Changing a nanobody against CcmA, residue by residue

The target was the cell shape determination protein CcmA from unclassified Desulfobacteraceae: MSKKKESKNLSIIDSDLKIEGKLESKGRLVIKGTVRGSIIGETIIIAEGGNVCSDAQVASITIGGSFEGDITASNELIILSTGKCSGKASCKDLVVENGGVLNADVTW

The starting binder was this nanobody, numbered sequentially along its chain: QVQLVESGGGSVQAGGSLRLSCAASGKTSNIYTYGWFRQAPGKEREGVAALFVGSGNTYYADSVKGRFTVSLDNAKNTVYLQMNSLKPEDTALYYCAALKRFPGYGGSSYYKTYWGQGTQVTVSA

Every structure and binding effect described here was computed, not measured.

In the computational screen, p.Tyr111Val was predicted to weaken binding greatly. Tyr111, in the binder's CDR3 loop, had rested against target Leu94, and with valine the complex could not be modelled reliably. The short, branched side chain probably could not cover the surface that the ring had reached. The starting design remained the parent.

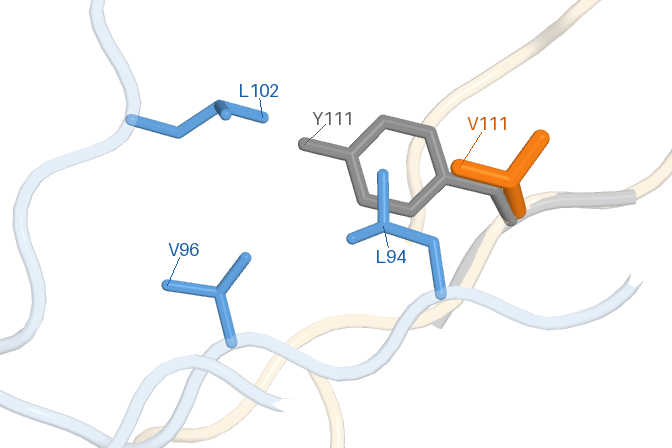
The p.Tyr111Val change on the parent's pose, with the old side chain gray, the new one orange, and target Leu94, Val96 and Leu102 blue. The close-ups each come from a single predicted structure, whose polar contacts are dashed; the text follows the consensus of the predictions, so the two can differ.

With p.Phe52Ile, the complex was expected to form much more readily. In CDR2, Phe52 had lain across target Asp105, Val106 and Thr107, whereas isoleucine touched only Asp105. Binder Ala50 now met target Thr107, and binder Tyr59 packed against and hydrogen bonded to Asp105, although binder Tyr32 lost target Leu102 and binder Ser55 lost its bond to Asp105. Removing the bulky ring may have let CDR2 settle better against this strand. The mutant became the parent.

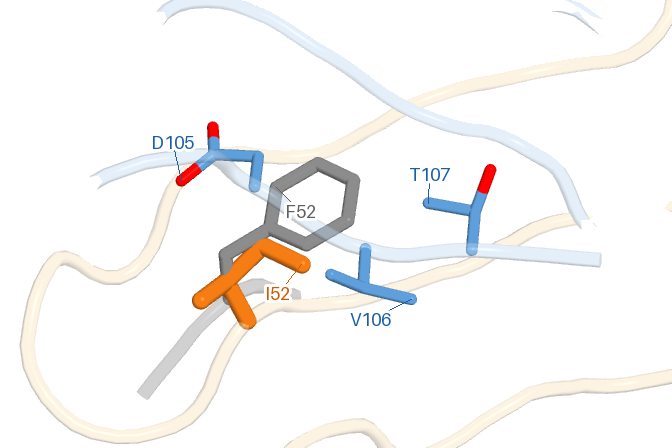
The p.Phe52Ile change beside target Asp105, Val106 and Thr107.

The prediction flagged p.Asn57Arg/p.Tyr59Arg for a possible affinity loss. In CDR2, Arg57 replaced asparagine's hydrogen bond to target Asp105 with a salt bridge. Arg59 hydrogen bonded to target Thr107 but gave up tyrosine's contacts with target Lys88 and Asp105. The new charge pair apparently did not repay those losses, and the parent was kept.

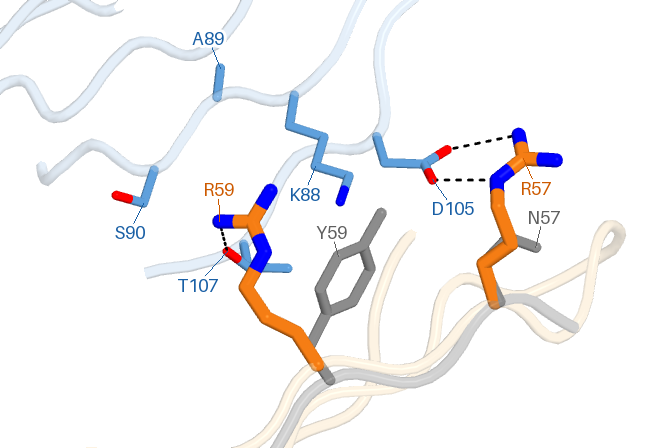
The p.Asn57Arg/p.Tyr59Arg changes with target Lys88, Asp105 and Thr107.

The p.Tyr32Phe/p.Gly107His mutant was predicted to be far less able to bind. In CDR1, Tyr32 had hydrogen bonded to the backbone of target Ala104 and leaned on target Val106, while Gly107 in CDR3 grazed target Asn98. No dependable complex emerged. Either the missing hydroxyl or a bulky ring in place of glycine could have been responsible, and neither change was kept.

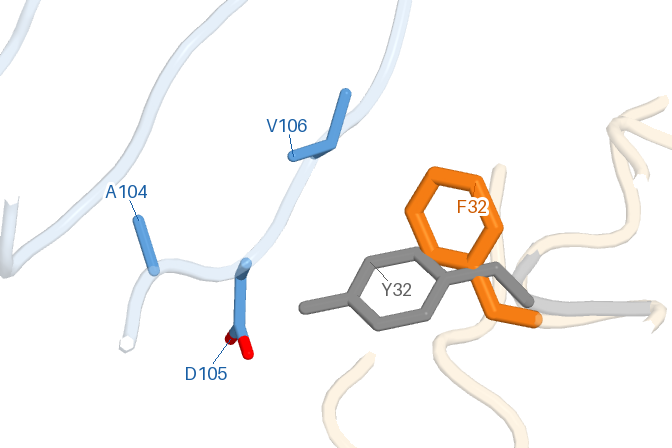
The p.Tyr32Phe change on the parent's pose, near target Ala104, Asp105 and Val106.

For p.Ile52Gln, computed affinity fell sharply from that of the parent. Isoleucine had packed against target Asp105, but the glutamine mutant found no convincing placement. Taken with the earlier phenylalanine, this suggested that the position suited a compact hydrophobic side chain better than a large ring or a flexible polar one.

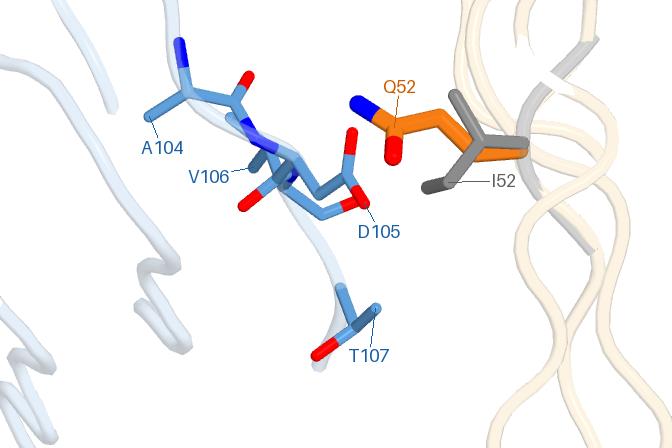
The p.Ile52Gln change on the parent's pose, along target Ala104 to Thr107.

The binder bearing p.Gly106Lys/p.Tyr111Glu badly underperformed the parent in the prediction. In CDR3, Gly106 had only brushed target Asn98, while Tyr111 held target Leu94 through packing and a backbone hydrogen bond. The mutant's binding mode was uncertain. A carboxylate would be a poor partner for leucine, though the added lysine may also have contributed.

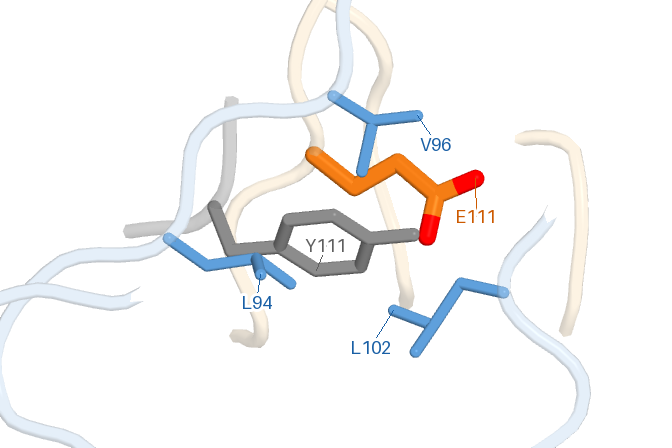
The p.Tyr111Glu change with target Leu94, Val96 and Leu102.

The screen predicted much weaker binding for p.Gly35Pro/p.Asn57Asp. Gly35 in CDR1 had lightly touched target Trp108, and binder Asn57 had hydrogen bonded to target Asp105. With no trustworthy structure for the mutant, two explanations stayed open: proline may have distorted the binder's backbone, and aspartate may have repelled Asp105.

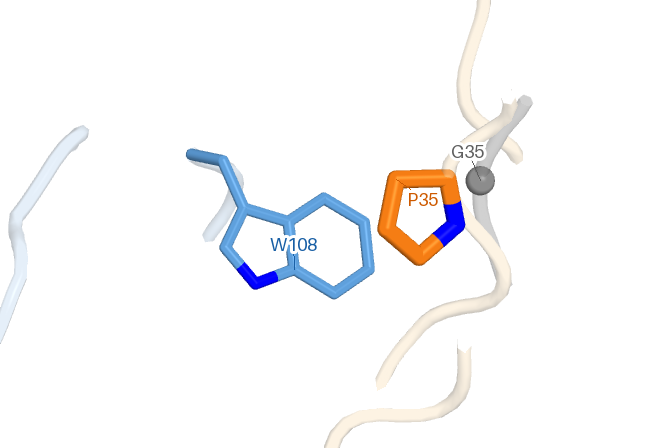
The p.Gly35Pro change on the parent's pose, next to target Trp108.

After p.Tyr32His/p.Tyr110Arg, the complex was expected to form more readily. Binder His32 packed against target Asp105 and Val106, without tyrosine's bond to target Ala104 in this model. In CDR3, Tyr110 had only skimmed target Leu94 and Val95, whereas arginine packed against Val95, perhaps using the hydrocarbon part of its side chain. Binder Tyr111 also reached target Leu102. Neither change could be credited alone, and both passed into the new parent.

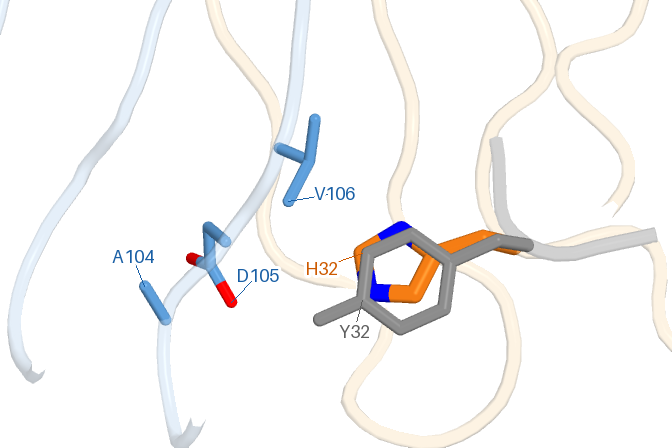
The p.Tyr32His change beside target Ala104, Asp105 and Val106.

The p.Tyr34Phe change was flagged as making little difference to predicted affinity. Both rings at this CDR1 position made only glancing contact with target Trp108, so the hydroxyl seemed to add little to the interface. The parent stayed as it was.

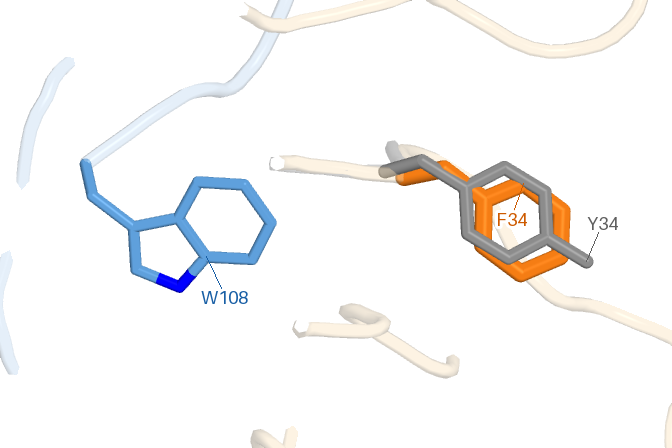
The p.Tyr34Phe change near target Trp108.

The p.Phe102Glu/p.Tyr111Phe mutant was modelled as better able to bind. Binder position 102, in CDR3, had no consistent target contact before or after. Phe111 kept the backbone bond to target Leu94 and the packing against target Leu94 and Leu102, and added target Val106. Binder Leu99 also gained target Thr107. A ring without a hydroxyl plausibly fitted this hydrophobic patch better, although an indirect effect of the glutamate could not be excluded. This mutant became the parent.

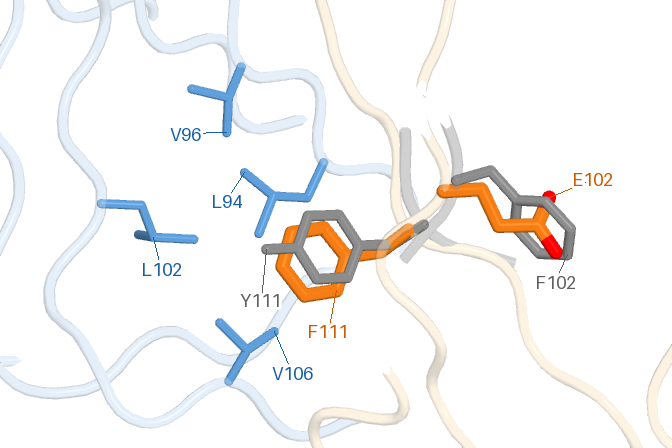
The p.Phe102Glu/p.Tyr111Phe changes with target Leu94, Val96, Leu102 and Val106.

With p.Tyr59Phe/p.Gly107Pro, predicted affinity was greatly diminished. Binder Phe59 still lay against target Lys88, Asp105 and Thr107, but lacked the hydrogen bond to Asp105. Binder Pro107 gained a backbone bond with target Asn98, while binder Leu99 lost Thr107. The missing hydroxyl was a plausible cause, as was a stiffened CDR3, and the pair was dropped.

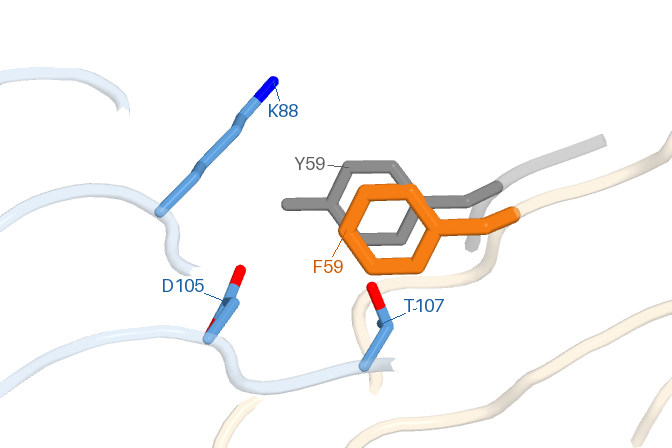
The p.Tyr59Phe change beside target Lys88, Asp105 and Thr107.

The binder carrying p.Ala98Ile performed about like the parent in the calculation. This CDR3 position stayed at the fringe of target Trp108 with either side chain, so the extra hydrophobic bulk brought no new packing. Alanine was retained.

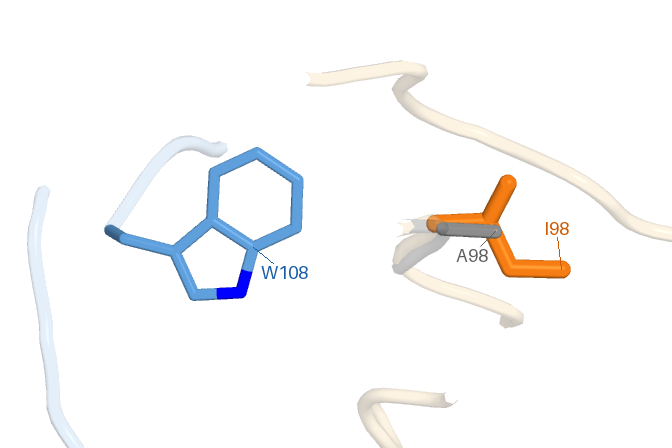
The p.Ala98Ile change near target Trp108.

In the screen, p.Tyr59Leu/p.Thr113Pro was predicted to weaken binding severely. Binder Leu59 lost tyrosine's hold on target Asp105 and scarcely reached target Lys88 and Thr107. In CDR3, Thr113 had both packed against and hydrogen bonded to target Trp108, which proline merely grazed. Two parts of the interface loosened together, so their shares of the loss could not be separated.

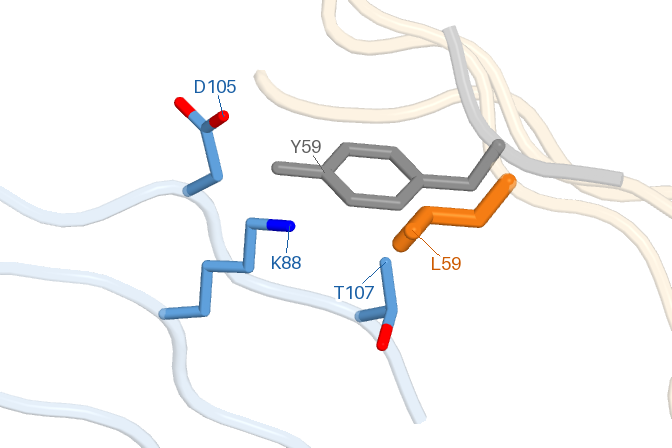
The p.Tyr59Leu change with target Lys88, Asp105 and Thr107.

Given p.Ile52Gln/p.Leu99Asn, the complex was expected to form far less readily. Binder Ile52 had touched target Asp105, and Leu99 in CDR3 had spanned target Val106, Thr107 and Trp108. The polar replacements yielded no reliable model. Because the glutamine had already done badly alone in an earlier parent, this mutant revealed little about the asparagine.

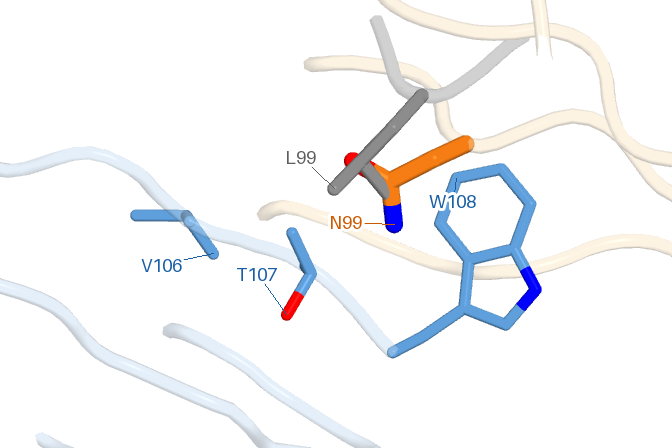
The p.Leu99Asn change beside target Val106, Thr107 and Trp108.

The prediction flagged p.Thr33Lys/p.Phe111His for a possible large loss of affinity. Thr33 in CDR1 had bonded to the backbone of target Val106 and packed against target Trp108, while binder Phe111 covered target Leu94, Leu102 and Val106. The mutant could not be placed with confidence. Lysine may have been too long for threonine's site, and histidine too polar for the hydrophobic patch.

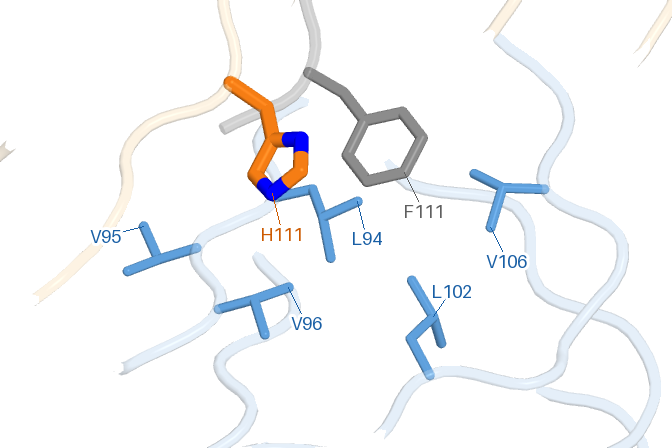
The p.Phe111His change among target Leu94, Val95, Val96, Leu102 and Val106.

The p.Tyr34Arg mutant was predicted to be about as able to bind as the parent. Arginine, like tyrosine and phenylalanine before it, hardly touched target Trp108. That even a charge was tolerated suggested that this side chain lay largely outside the interface. The change was not carried forward.

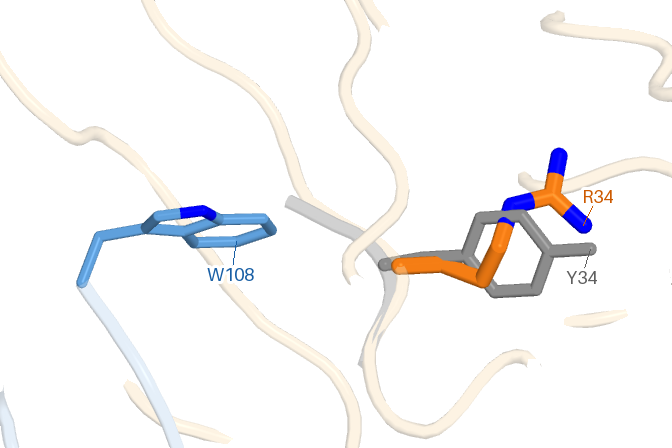
The p.Tyr34Arg change near target Trp108.

For p.Thr33Tyr/p.Gly35Lys, computed affinity dropped far below that of the parent. Both small CDR1 residues had sat by target Trp108, with Thr33 also bonding to the backbone of target Val106. No credible complex was found. Crowding around the tryptophan seemed a likely reason, though neither change was tried alone.

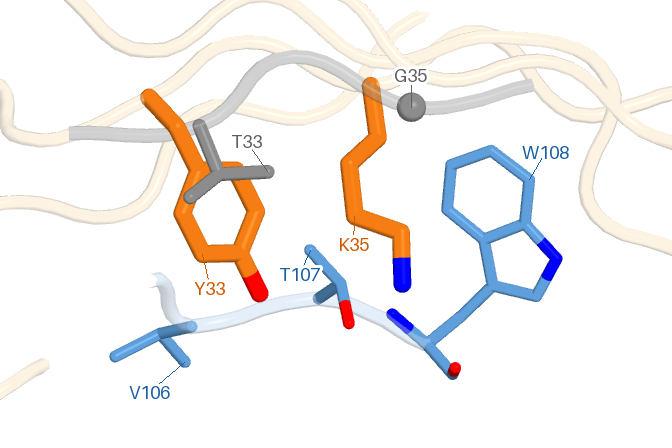
The p.Thr33Tyr/p.Gly35Lys changes on the parent's pose, with target Val106, Thr107 and Trp108.

The binder bearing p.His32Tyr/p.Gly54Ser performed much like the parent in the prediction. In this parent, His32 bonded to the backbone of target Ala104 and packed against target Val106. Tyrosine did both and added target Leu102, but binder Leu99 lost target Thr107 and binder Phe111 lost Val106. Position 54 in CDR2 made no lasting contact either way. Gains and losses may have cancelled, and the parent was kept.

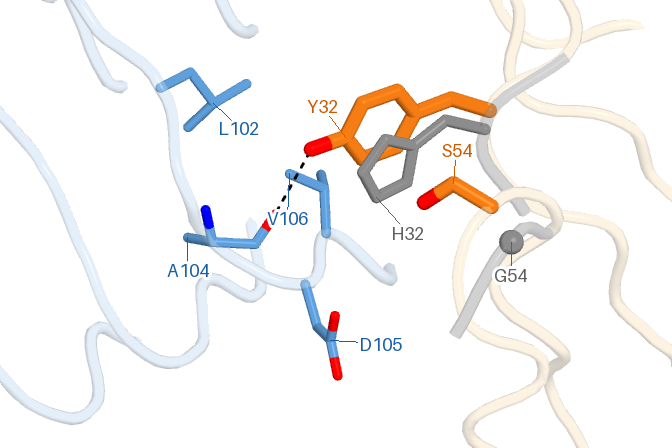
The p.His32Tyr/p.Gly54Ser changes with target Leu102, Ala104, Asp105 and Val106.

The best design overall carried p.Tyr32His/p.Phe52Ile/p.Phe102Glu/p.Tyr110Arg/p.Tyr111Phe. It had a confidently modelled interface and was predicted to bind far better than the starting nanobody.

Its sequence was: QVQLVESGGGSVQAGGSLRLSCAASGKTSNIHTYGWFRQAPGKEREGVAALIVGSGNTYYADSVKGRFTVSLDNAKNTVYLQMNSLKPEDTALYYCAALKREPGYGGSSRFKTYWGQGTQVTVSA

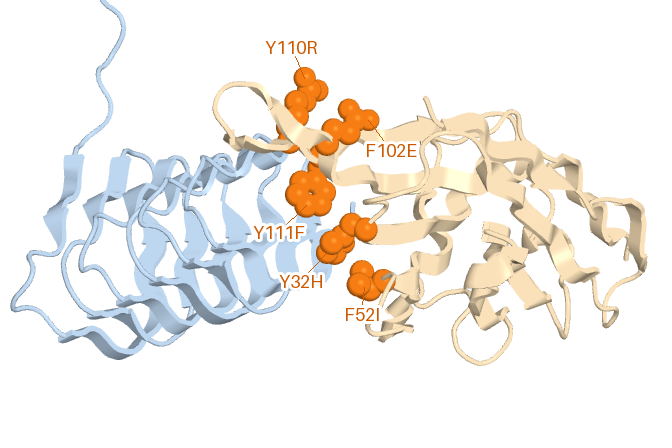
The whole final complex, with the target pale blue, the binder pale orange, and the side chains that differ from the start as orange spheres.

The predictions favored a binder that gripped two stretches of the target, Leu94 to Glu97 and Leu102 to Trp108, through backbone hydrogen bonds and close packing. Binder positions 109 and 111 paired with the backbone of target Val96 and Leu94, while Arg110 between them lay against target Val95. Position 111 did best with a hydrophobic aromatic ring bridging target Leu94, Leu102 and Val106. Around target Asp105, the favored binder residues were a compact isoleucine at 52, the only improvement traced to a single change, and the neutral hydrogen bonding partners Asn57 and Tyr59. Target Trp108 was held by binder Thr33, Phe37, Ala97, Leu99 and Thr113, a mix of threonines and hydrophobic side chains. At binder position 32, either histidine or tyrosine could bond to the target's backbone.

The predictions argued most directly against valine at binder position 111 and glutamine at 52. Less certainly, since the evidence came from paired changes, they disfavored glutamate or histidine at 111, charges at 57, losing the tyrosine at 59, bulky residues at 33 and 35, proline at 35 or 113, and replacing the CDR3 glycines at 106 and 107. The changes tried at the marginal positions 34 and 98 were tolerated but offered no predicted gain.